# Antibody variants against a cytosine deaminase-like protein

The target, a single-stranded DNA cytosine deaminase-like protein from Afrotheria, possibly a single domain: MTMVAKDTWDFLFQYENLQFADGRNMTYLCYCVEEKNGDTPMLLHIDVLQNEVAGSHVEILFLSFMRRFLASIDQSLQEARESQVTWYISWSPCADCANTVATFLRERNNVHLRLFASRLYYRDVPEYQQGLRALKEAGAQVEIMSSLEFSDCWDHFVDHQGECFEPWEEMDENVEIFSQKLQDILETR

The starting antibody Fv: VH: QVQLVQSGSELKKPGASVKVSCKASGYTFTRVPIHWVRQAPGQGLEWMGWINTHTGEPTYADDFKGRFVFSLDTSVSTAYLQISSLKAEDTAVYYCARERRSRNSFGYWGQGTLVTVSS VL: DIVMTQSPLSLPVTPGEPASISCKSSQSLFDLQYSVNALAWYLQKPGQSPQLLIYWASKRLSGVPDRFSGSGSGTDFTLKISRVEAEDVGVYYCKQSYNGHAFGQGTKLEIK

Predicted structure:
């Protein structure tokens, strides 16, 4: 069962990009699947996932969906179209999930992942760093959510009832810190 | 720009109650918790607990469960500490404090409110 | 509960000389997820509210003079002042934020 983020406070709490994000023990994934159809992109699917307490991480839940979604498509259509997947994820993947996603991407030449993380999970632990490199090597774009991505996520995944996104304290400063850290990780062999 | 301004000193008799206020400004009050810290005369700092300024749900340190009540009025960006059945040992300066975000450390403090309990 | 123990409790210092304050916790404050020690240092000058000096054991808050430095990891932490000035007089507290919050007893720094 996928839980949808439904109120503004849940989003603001879960996606706040604190360097010490106490109390954020769950991972949320807001995602969309698009494909190009002639001159216009087509939105095929949009959803929000949350980790199951004693079960699968959001990355694995997404892959289960994506495998079923692709299996439902005619083989010729699947090969002729490019699927663009965008992730807005509250925590970057753990090492095992990152490697599993990388393997999926290597098996699917027409699936392109652009991953935006709010926060880097266990960012100084070598195994987690190598997982992020494996994603990049598999062709994923791995980035940090900026004000643009937070605002886009707010607009499309949150029941904001017409309220505009209001940045939290130090949001842009933390984007810079995490972006520099991620760049260092991805540029290290 | 972040400011926490507390109510003035109080002189009370044992058995009375007191309500200390902490008015916040310079930020969105409901997004950041308020903590309370006690300092008895000549003594060190004691963390009393915190209140979630969105939900109003308080968390108390073990020694402060009972006569100490945290509350809010979000319409005026104000947190309150109420102490009932005052005892002489409740004589102290009471601070409100706010974390500096991303640091899990108290970067902003009120000026303190002296509560004196004497017969 | 995590107990914080400071030493010394009183520290007379000649101006211009170094000072060192120890803080020990009853359990490790190192958080592997964030790669930080959840330990902060505060100064309370006479008649004032506490002010934050050091967070994450070793990070100086912007505006704090570079003569202040924090070090340590796990259970053992140290605040050093390389050259004590008259304005440094007050009570220094360490505080853990690993599980809830808890202050050390304080170290009163005085000029001889």
């Amino acid at each position: 069962m996928t839980m949808v983020a439904k109120d503004t406070w849940d989003f603001l709490f879960q996606y706040e990009n604190l360097q010490f994000a106490d109390g954020r023990n769950m991972t949320y994934l807001c995602y969309c699947v698009e494909e190009k159809n002639g001159d216009t992109p087509m939105l095929l699917h949009i959803d929000v996932l949350q980790n199951e307490v004693a079960g699968s991480h959001v990355e694995i839940l997404f892959l289960s969906f994506m495998r079923r979604f692709l299996a439902s498509i005619d083989q010729s259509l699947q090969e002729a179209r490019e699927s663009q997947v965008t992730w807005y994820i509250s925590w970057s993947p753990c090492a095992d999930c990152a490697n599993t996603v990388a393997t999926f991407l290597r098996e699917r030449n027409n699936v392109h992942l652009r991953l935006f993380a709010s926060r880097l999970y266990y960012r100084d632990v070598p195994e987690y760093q190598q997982g992020l490199r494996a994603l990049k090597e598999a062709g994923a774009q791995v980035e940090i959510m900026s004000s643009l991505e937070f605002s886009d996520c707010w607009d499309h995944f949150v029941d904001h009832q017409g309220e505009c996104f209001e940045p939290w304290e130090e949001m842009d400063e933390n984007v810079e810190i995490f972006s520099q850290k991620l760049q260092d990780i991805l540029e290290t062999r | 720009q972040v400011q926490l301004v507390q109510s003035g000193s109080e002189l009370k008799k044992p058995g009375a109650s007191v309500k200390v206020s902490c008015k916040a400004s310079g930020y969105t009050f409901t997004r950041v918790p308020i903590h309370w810290v006690r300092q008895a005369p000549g003594q060190g700092l004691e963390w009393m607990g915190w209140i979630n300024t969105h939900t109003g749900e308080p968390t108390y340190a073990d020694d402060f469960k009972g006569r100490f009540v945290f509350s809010l009025d979000t319409s005026v960006s104000t947190a309150y500490l109420q102490i009932s059945s005052l005892k002489a040992e409740d004589t102290a300066v009471y601070y409100c404090a706010r974390e500096r975000r991303s640091r899990n450390s108290f970067g902003y403090w009120g000026q303190g409110t002296l509560v004196t309990v004497s017969s | 509960d995590i107990v914080m123990t400071q030493s010394p409790l009183s520290l007379p210092v000649t101006p211009g000389e170094p000072a060192s304050i120890s803080c020990k916790s009853s359990q490790s404050l190192f958080d592997l997820q964030y790669s930080v020690n959840a330990l902060a240092w505060y100064l309370q000058k006479p008649g004032q509210s506490p002010q934050l000096l050091i967070y994450w054991a070793s990070k100086r808050l912007s505006g704090v003079p570079d003569r202040f430095s924090g070090s340590g990891s796990g259970t053992d932490f140290t605040l050093k002042i390389s050259r004590v000035e008259a304005e440094d007089v007050g009570v220094y507290y360490c505080k853990q934020s690993y599980n809830g919050h808890a202050f050390g007893q304080g170290t009163k720094l005085e000029i001889k």

The site consisted mostly of target loops, with an exposed stretch around Phe20, an aromatic patch at Trp91, Tyr121 and Tyr122, and an acidic run from Glu166 to Glu170. Binder residues are labelled VH or VL and numbered sequentially along each chain; unlabelled residues are the target's. All structures and binding effects are a model's educated guesses, not measurements.

## VL Leu32Met + VL Trp56His

These replacements made for a worse predicted binder than the start. VL Met32 kept Tyr122 but lost Val125, while the smaller VL His56 traded Gln19 for Phe20. Distant VH salt bridges to Glu166, Glu169 and Glu170 also disappeared, suggesting a shifted pose.

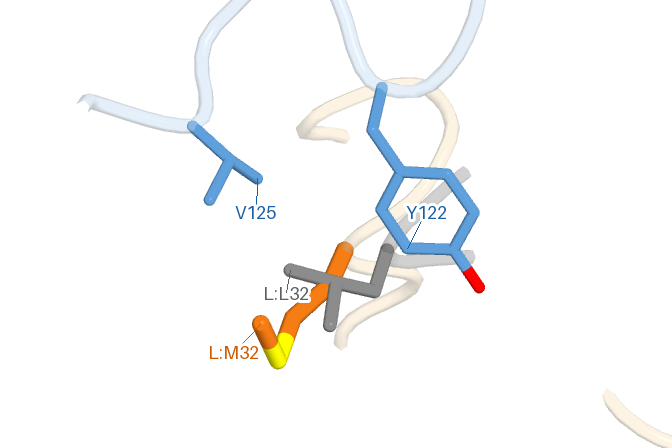
VL Leu32Met beside Tyr122 and Val125, with the old side chain gray, the new orange and target residues blue. Only one of the repeated predictions is pictured each time, with dashes for its possible hydrogen bonds; only those that persist from model to model count as bonds in the text.

## VH Tyr27Trp + VH Thr28Ser + VL Tyr34Phe

The model left binding about intact, and the start remained the current lead. Both VH positions were peripheral. Without its hydroxyl, VL Phe34 lost the hydrogen bond to Ala21's backbone but still lay against Phe20, Ala21 and Trp91, and its own backbone bonded to Arg123.

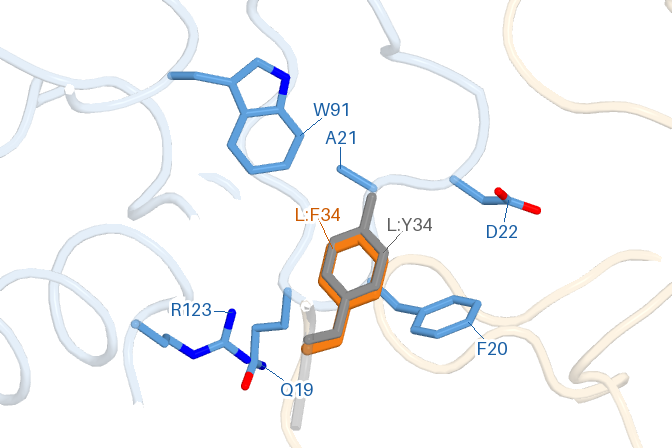
VL Tyr34Phe among Phe20, Ala21, Trp91 and Arg123.

## VH Arg101Tyr + VH Ser102Met

Predicted binding dropped sharply, and the model could not place the binder reliably. In CDR-H3, VH Arg101 had paired with Glu16 and VH Ser102 had hydrogen-bonded to Asn174. Losing the charge or crowding the serine's space could have been responsible.

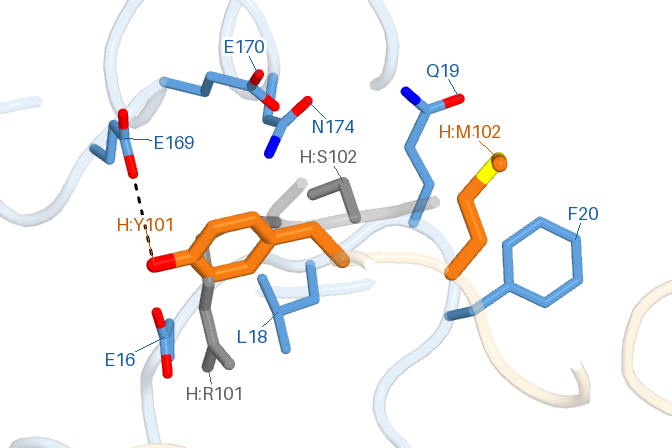
VH Arg101Tyr + VH Ser102Met near Glu16, Leu18 and Asn174.

## VH Ser102Arg + VL Val36Tyr

Binding was expected to fall far below the current lead, with no trustworthy complex. Both replacements put bulky side chains where small ones had fitted, against Leu18 and Phe20 respectively, so crowding was plausible.

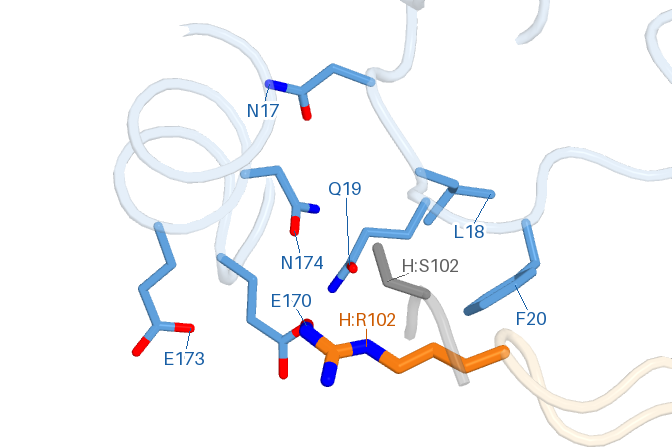
VH Ser102Arg near Leu18, Phe20 and Asn174.

## VL Asp31Ile + VL Gln33Leu

This variant showed improved predicted binding and became the current lead. In CDR-L1, VL Asp31 had only grazed Phe20, whereas isoleucine rested against it. VL Leu33 kept glutamine's contacts with Tyr121 and Tyr122 and took over Trp91 from VL Tyr34. Nonpolar side chains probably suited these aromatic surfaces, though neither replacement was tested alone.

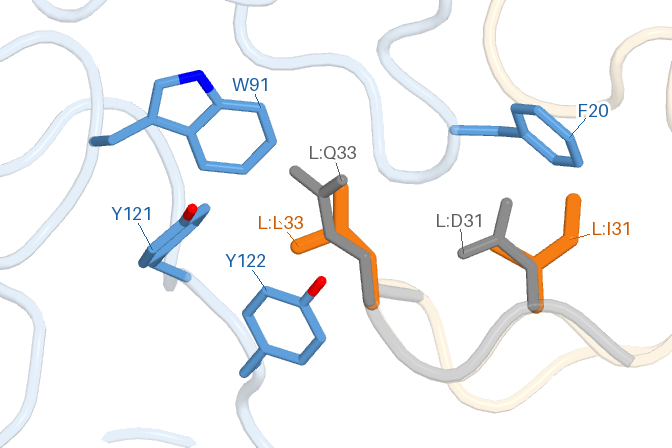
VL Asp31Ile + VL Gln33Leu with Phe20, Trp91, Tyr121 and Tyr122.

## VH Ser102Asn + VL Leu33Phe

With these replacements, modelled binding went down steeply and the pose became uncertain. VH Ser102 had hydrogen-bonded to Glu170 and Asn174, and VL Leu33 had nestled into the aromatic patch. Either larger residue might have fitted poorly.

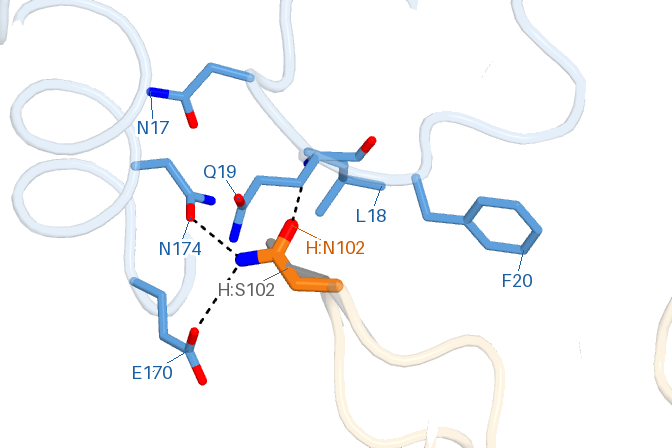
VH Ser102Asn near Glu170 and Asn174.

## VH Arg103Ile + VH Ser105Glu

This pair made for a better predicted binder and was carried forward. VH Ile103 gave up arginine's salt bridge to Glu170 and merely brushed Phe20, while neither residue at VH 105 held the target. VH Ser102 gained a backbone-to-backbone hydrogen bond with Phe20, so the loop may have settled more favorably.

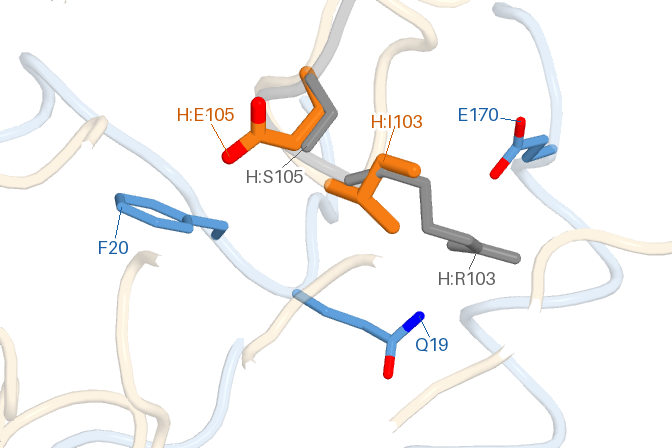
VH Arg103Ile + VH Ser105Glu with Gln19, Phe20 and Glu170.

## VH Ser102Asn + VL Leu32Glu

The model found the interface about as strong as before, and the current lead stayed. VH Asn102 preserved serine's bonds to Asn174 and the Gln19 and Phe20 backbone, and also reached Glu170. VL Glu32, like leucine, lay against Tyr122 and Val125. Asparagine's fit here cast suspicion on VL Leu33Phe in the earlier failure, although the backgrounds differed.

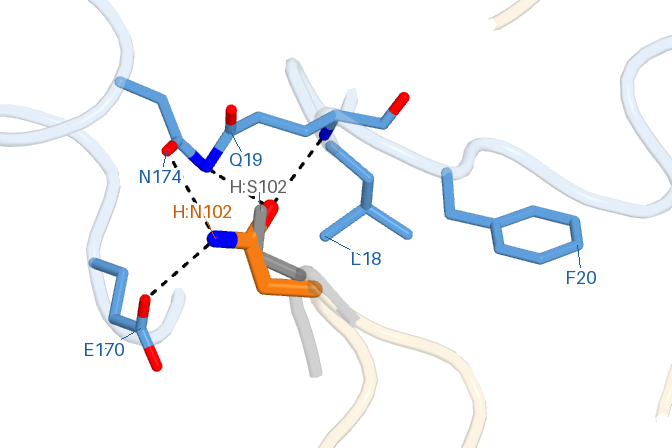
VH Ser102Asn among Gln19, Phe20, Glu170 and Asn174.

## VH Arg100Thr + VL Leu33Pro

Predicted binding fell heavily. Short, neutral VH Thr100 could not maintain arginine's salt bridge to Glu170. VL Pro33 held Tyr122, adding a backbone hydrogen bond, but let go of Trp91 and Tyr121. Both losses probably mattered.

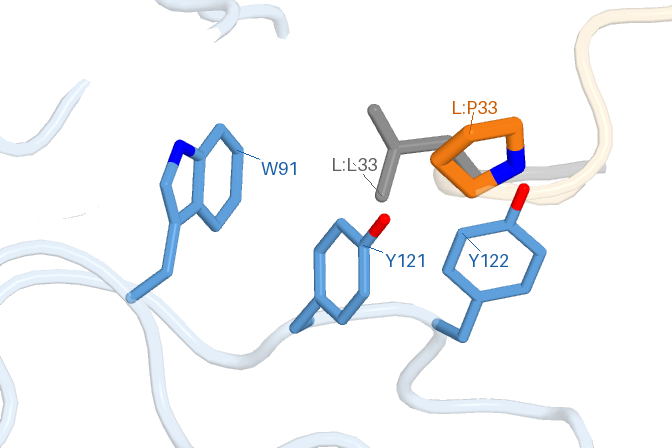
VL Leu33Pro beside Trp91, Tyr121 and Tyr122.

## VH Asn104Pro + VL Leu33Ile

Binding was expected to decrease greatly relative to the current lead. Direct contacts explained little: VH Pro104 still met Phe20, and VL Ile33 kept leucine's aromatic partners. However, VH Ser102 lost its backbone bond to Phe20, perhaps because proline distorted CDR-H3.

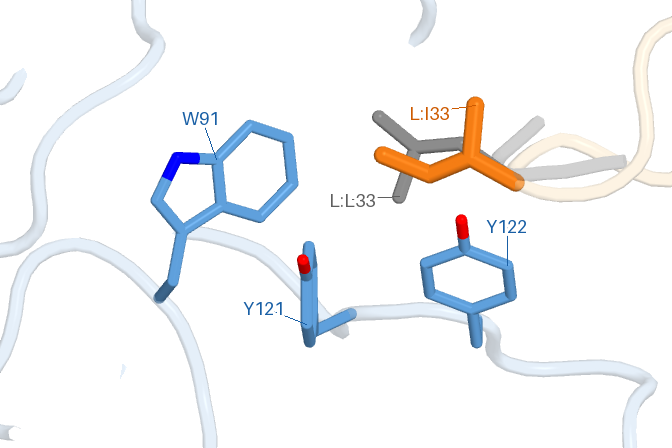
VL Leu33Ile against Trp91, Tyr121 and Tyr122.

## VH Ser102Thr + VL Leu32Glu + VL Ser97Thr

This variant showed stronger predicted binding and became the current lead. VH Thr102 kept the bonds to Asn174 and Phe20, added a backbone-to-backbone bond with Gln19, and leaned on Leu18, plausibly through its extra methyl. VL Glu32 retained Tyr122 and Val125, and VL 97 stayed at the fringe of Phe20. VH Thr102 was the likeliest contributor, but was not isolated.

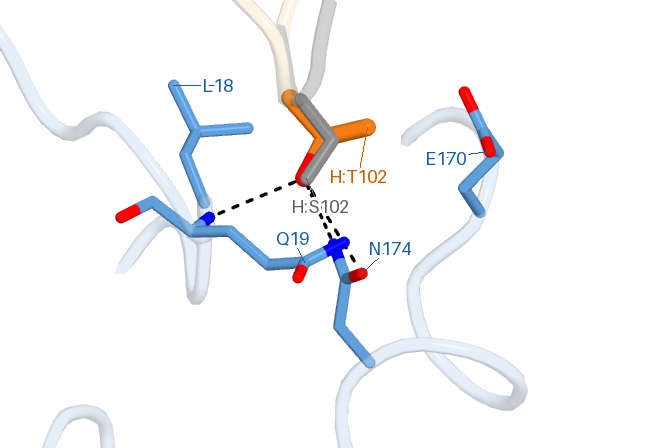
VH Ser102Thr with Leu18, Gln19 and Asn174.

## VH Thr102Leu + VL Ile31Tyr + VL Tyr34Met

Modelled binding went far down, leaving no dependable pose. Leucine lacked the hydroxyl of VH Thr102, tyrosine added bulk beside Phe20, and methionine could not reproduce the ring of VL Tyr34 or its bonds to the Ala21 and Asp22 backbone. Any of these might have contributed.

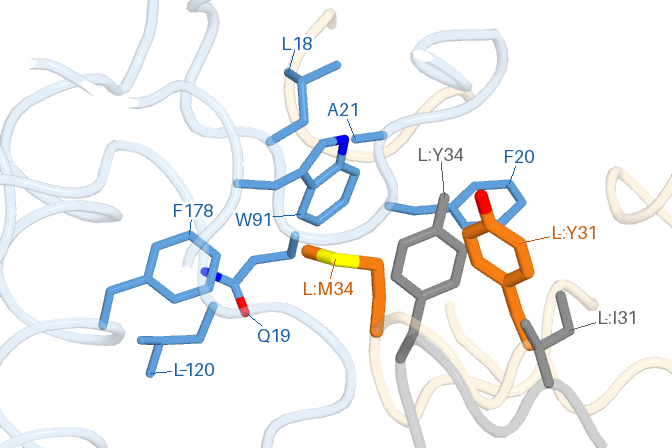
VL Tyr34Met + VL Ile31Tyr near Phe20, Ala21 and Trp91.

## VH Asn104Arg + VL Trp56Tyr

These replacements made for a worse predicted binder. VH Arg104 kept Phe20 and gained a salt bridge to Asp22, but VL Tyr56 lost tryptophan's contact with Gln19. An exposed salt bridge often adds little, since water competes for both charges.

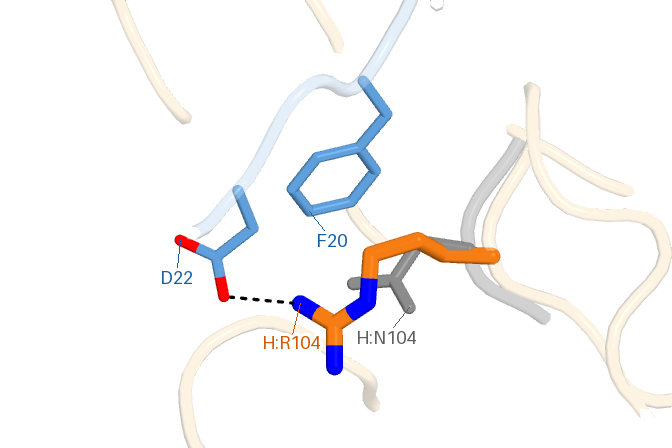
VH Asn104Arg beside Phe20 and Asp22.

## VH Arg100His + VL Leu33Ile + VL Trp56Phe

The model indicated a weakened interface. VH His100 offered Glu170 a hydrogen bond in place of a salt bridge, and VL Ile33 lost Trp91 while bonding to Tyr122's backbone. VL Phe56 retained Gln19 and Phe20, making the other replacements the more visible suspects.

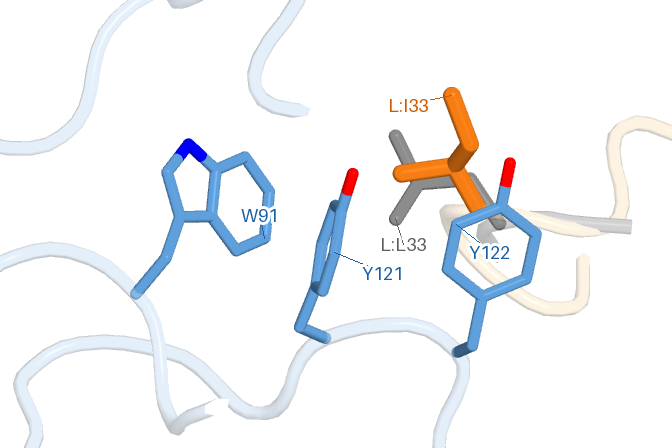
VL Leu33Ile near Trp91, Tyr121 and Tyr122.

## VH Thr102Ser + VL Ile31Asp + VL Ser35Gly

Predicted binding dropped. The reversions gave up VH Thr102's contact with Leu18 and VL Ile31's hold on Phe20. Lacking a side chain, VL Gly35 also lost serine's hydrogen bond to Asp124.

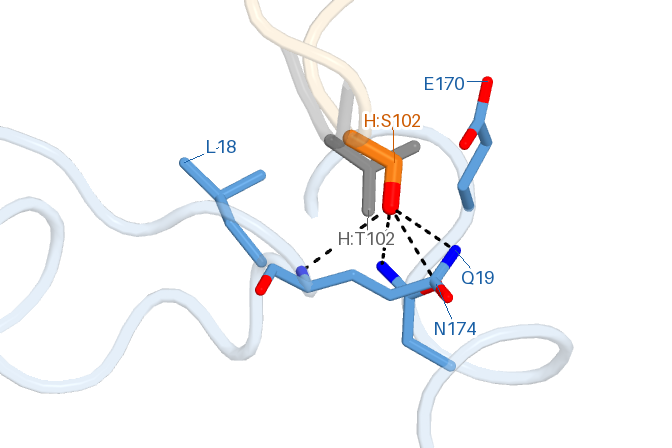
VH Thr102Ser with Leu18, Gln19 and Asn174.

## The final design

The best design overall was: VH: QVQLVQSGSELKKPGASVKVSCKASGYTFTRVPIHWVRQAPGQGLEWMGWINTHTGEPTYADDFKGRFVFSLDTSVSTAYLQISSLKAEDTAVYYCARERRTINEFGYWGQGTLVTVSS VL: DIVMTQSPLSLPVTPGEPASISCKSSQSLFIELYSVNALAWYLQKPGQSPQLLIYWASKRLSGVPDRFSGSGSGTDFTLKISRVEAEDVGVYYCKQTYNGHAFGQGTKLEIK

It carried VH Ser102Thr + VH Arg103Ile + VH Ser105Glu + VL Asp31Ile + VL Leu32Glu + VL Gln33Leu + VL Ser97Thr. Its interface was confidently modelled, with far better predicted binding than the start.

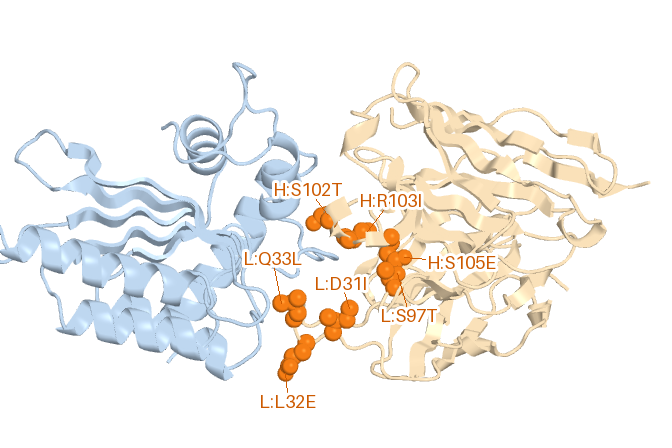
The final complex, with the target pale blue, the binder pale orange and changed side chains as orange spheres.

## What this target wants

The predictions favored nonpolar cover for the target's aromatics: isoleucine at VL 31 against Phe20, and leucine at VL 33 across Trp91, Tyr121 and Tyr122. They also favored keeping an aromatic ring at VL 34, serine at VL 35 for Asp124, and tryptophan at VL 56. VL 32 accepted leucine or glutamate.

In CDR-H3, they favored a small polar residue at VH 102, with threonine in the best design, bonding to Asn174 and the Gln19–Phe20 backbone. Arginines at VH 98, 100 and 101 met Glu169, Glu170 and Glu16, although the one at VH 103 was dispensable.

Because replacements came in groups, the warnings are inferences. The predictions disfavored variants with bulk at VH 102, proline at VH 104 or VL 33, smaller rings at VL 56, or loss of arginine at VH 100 or 101.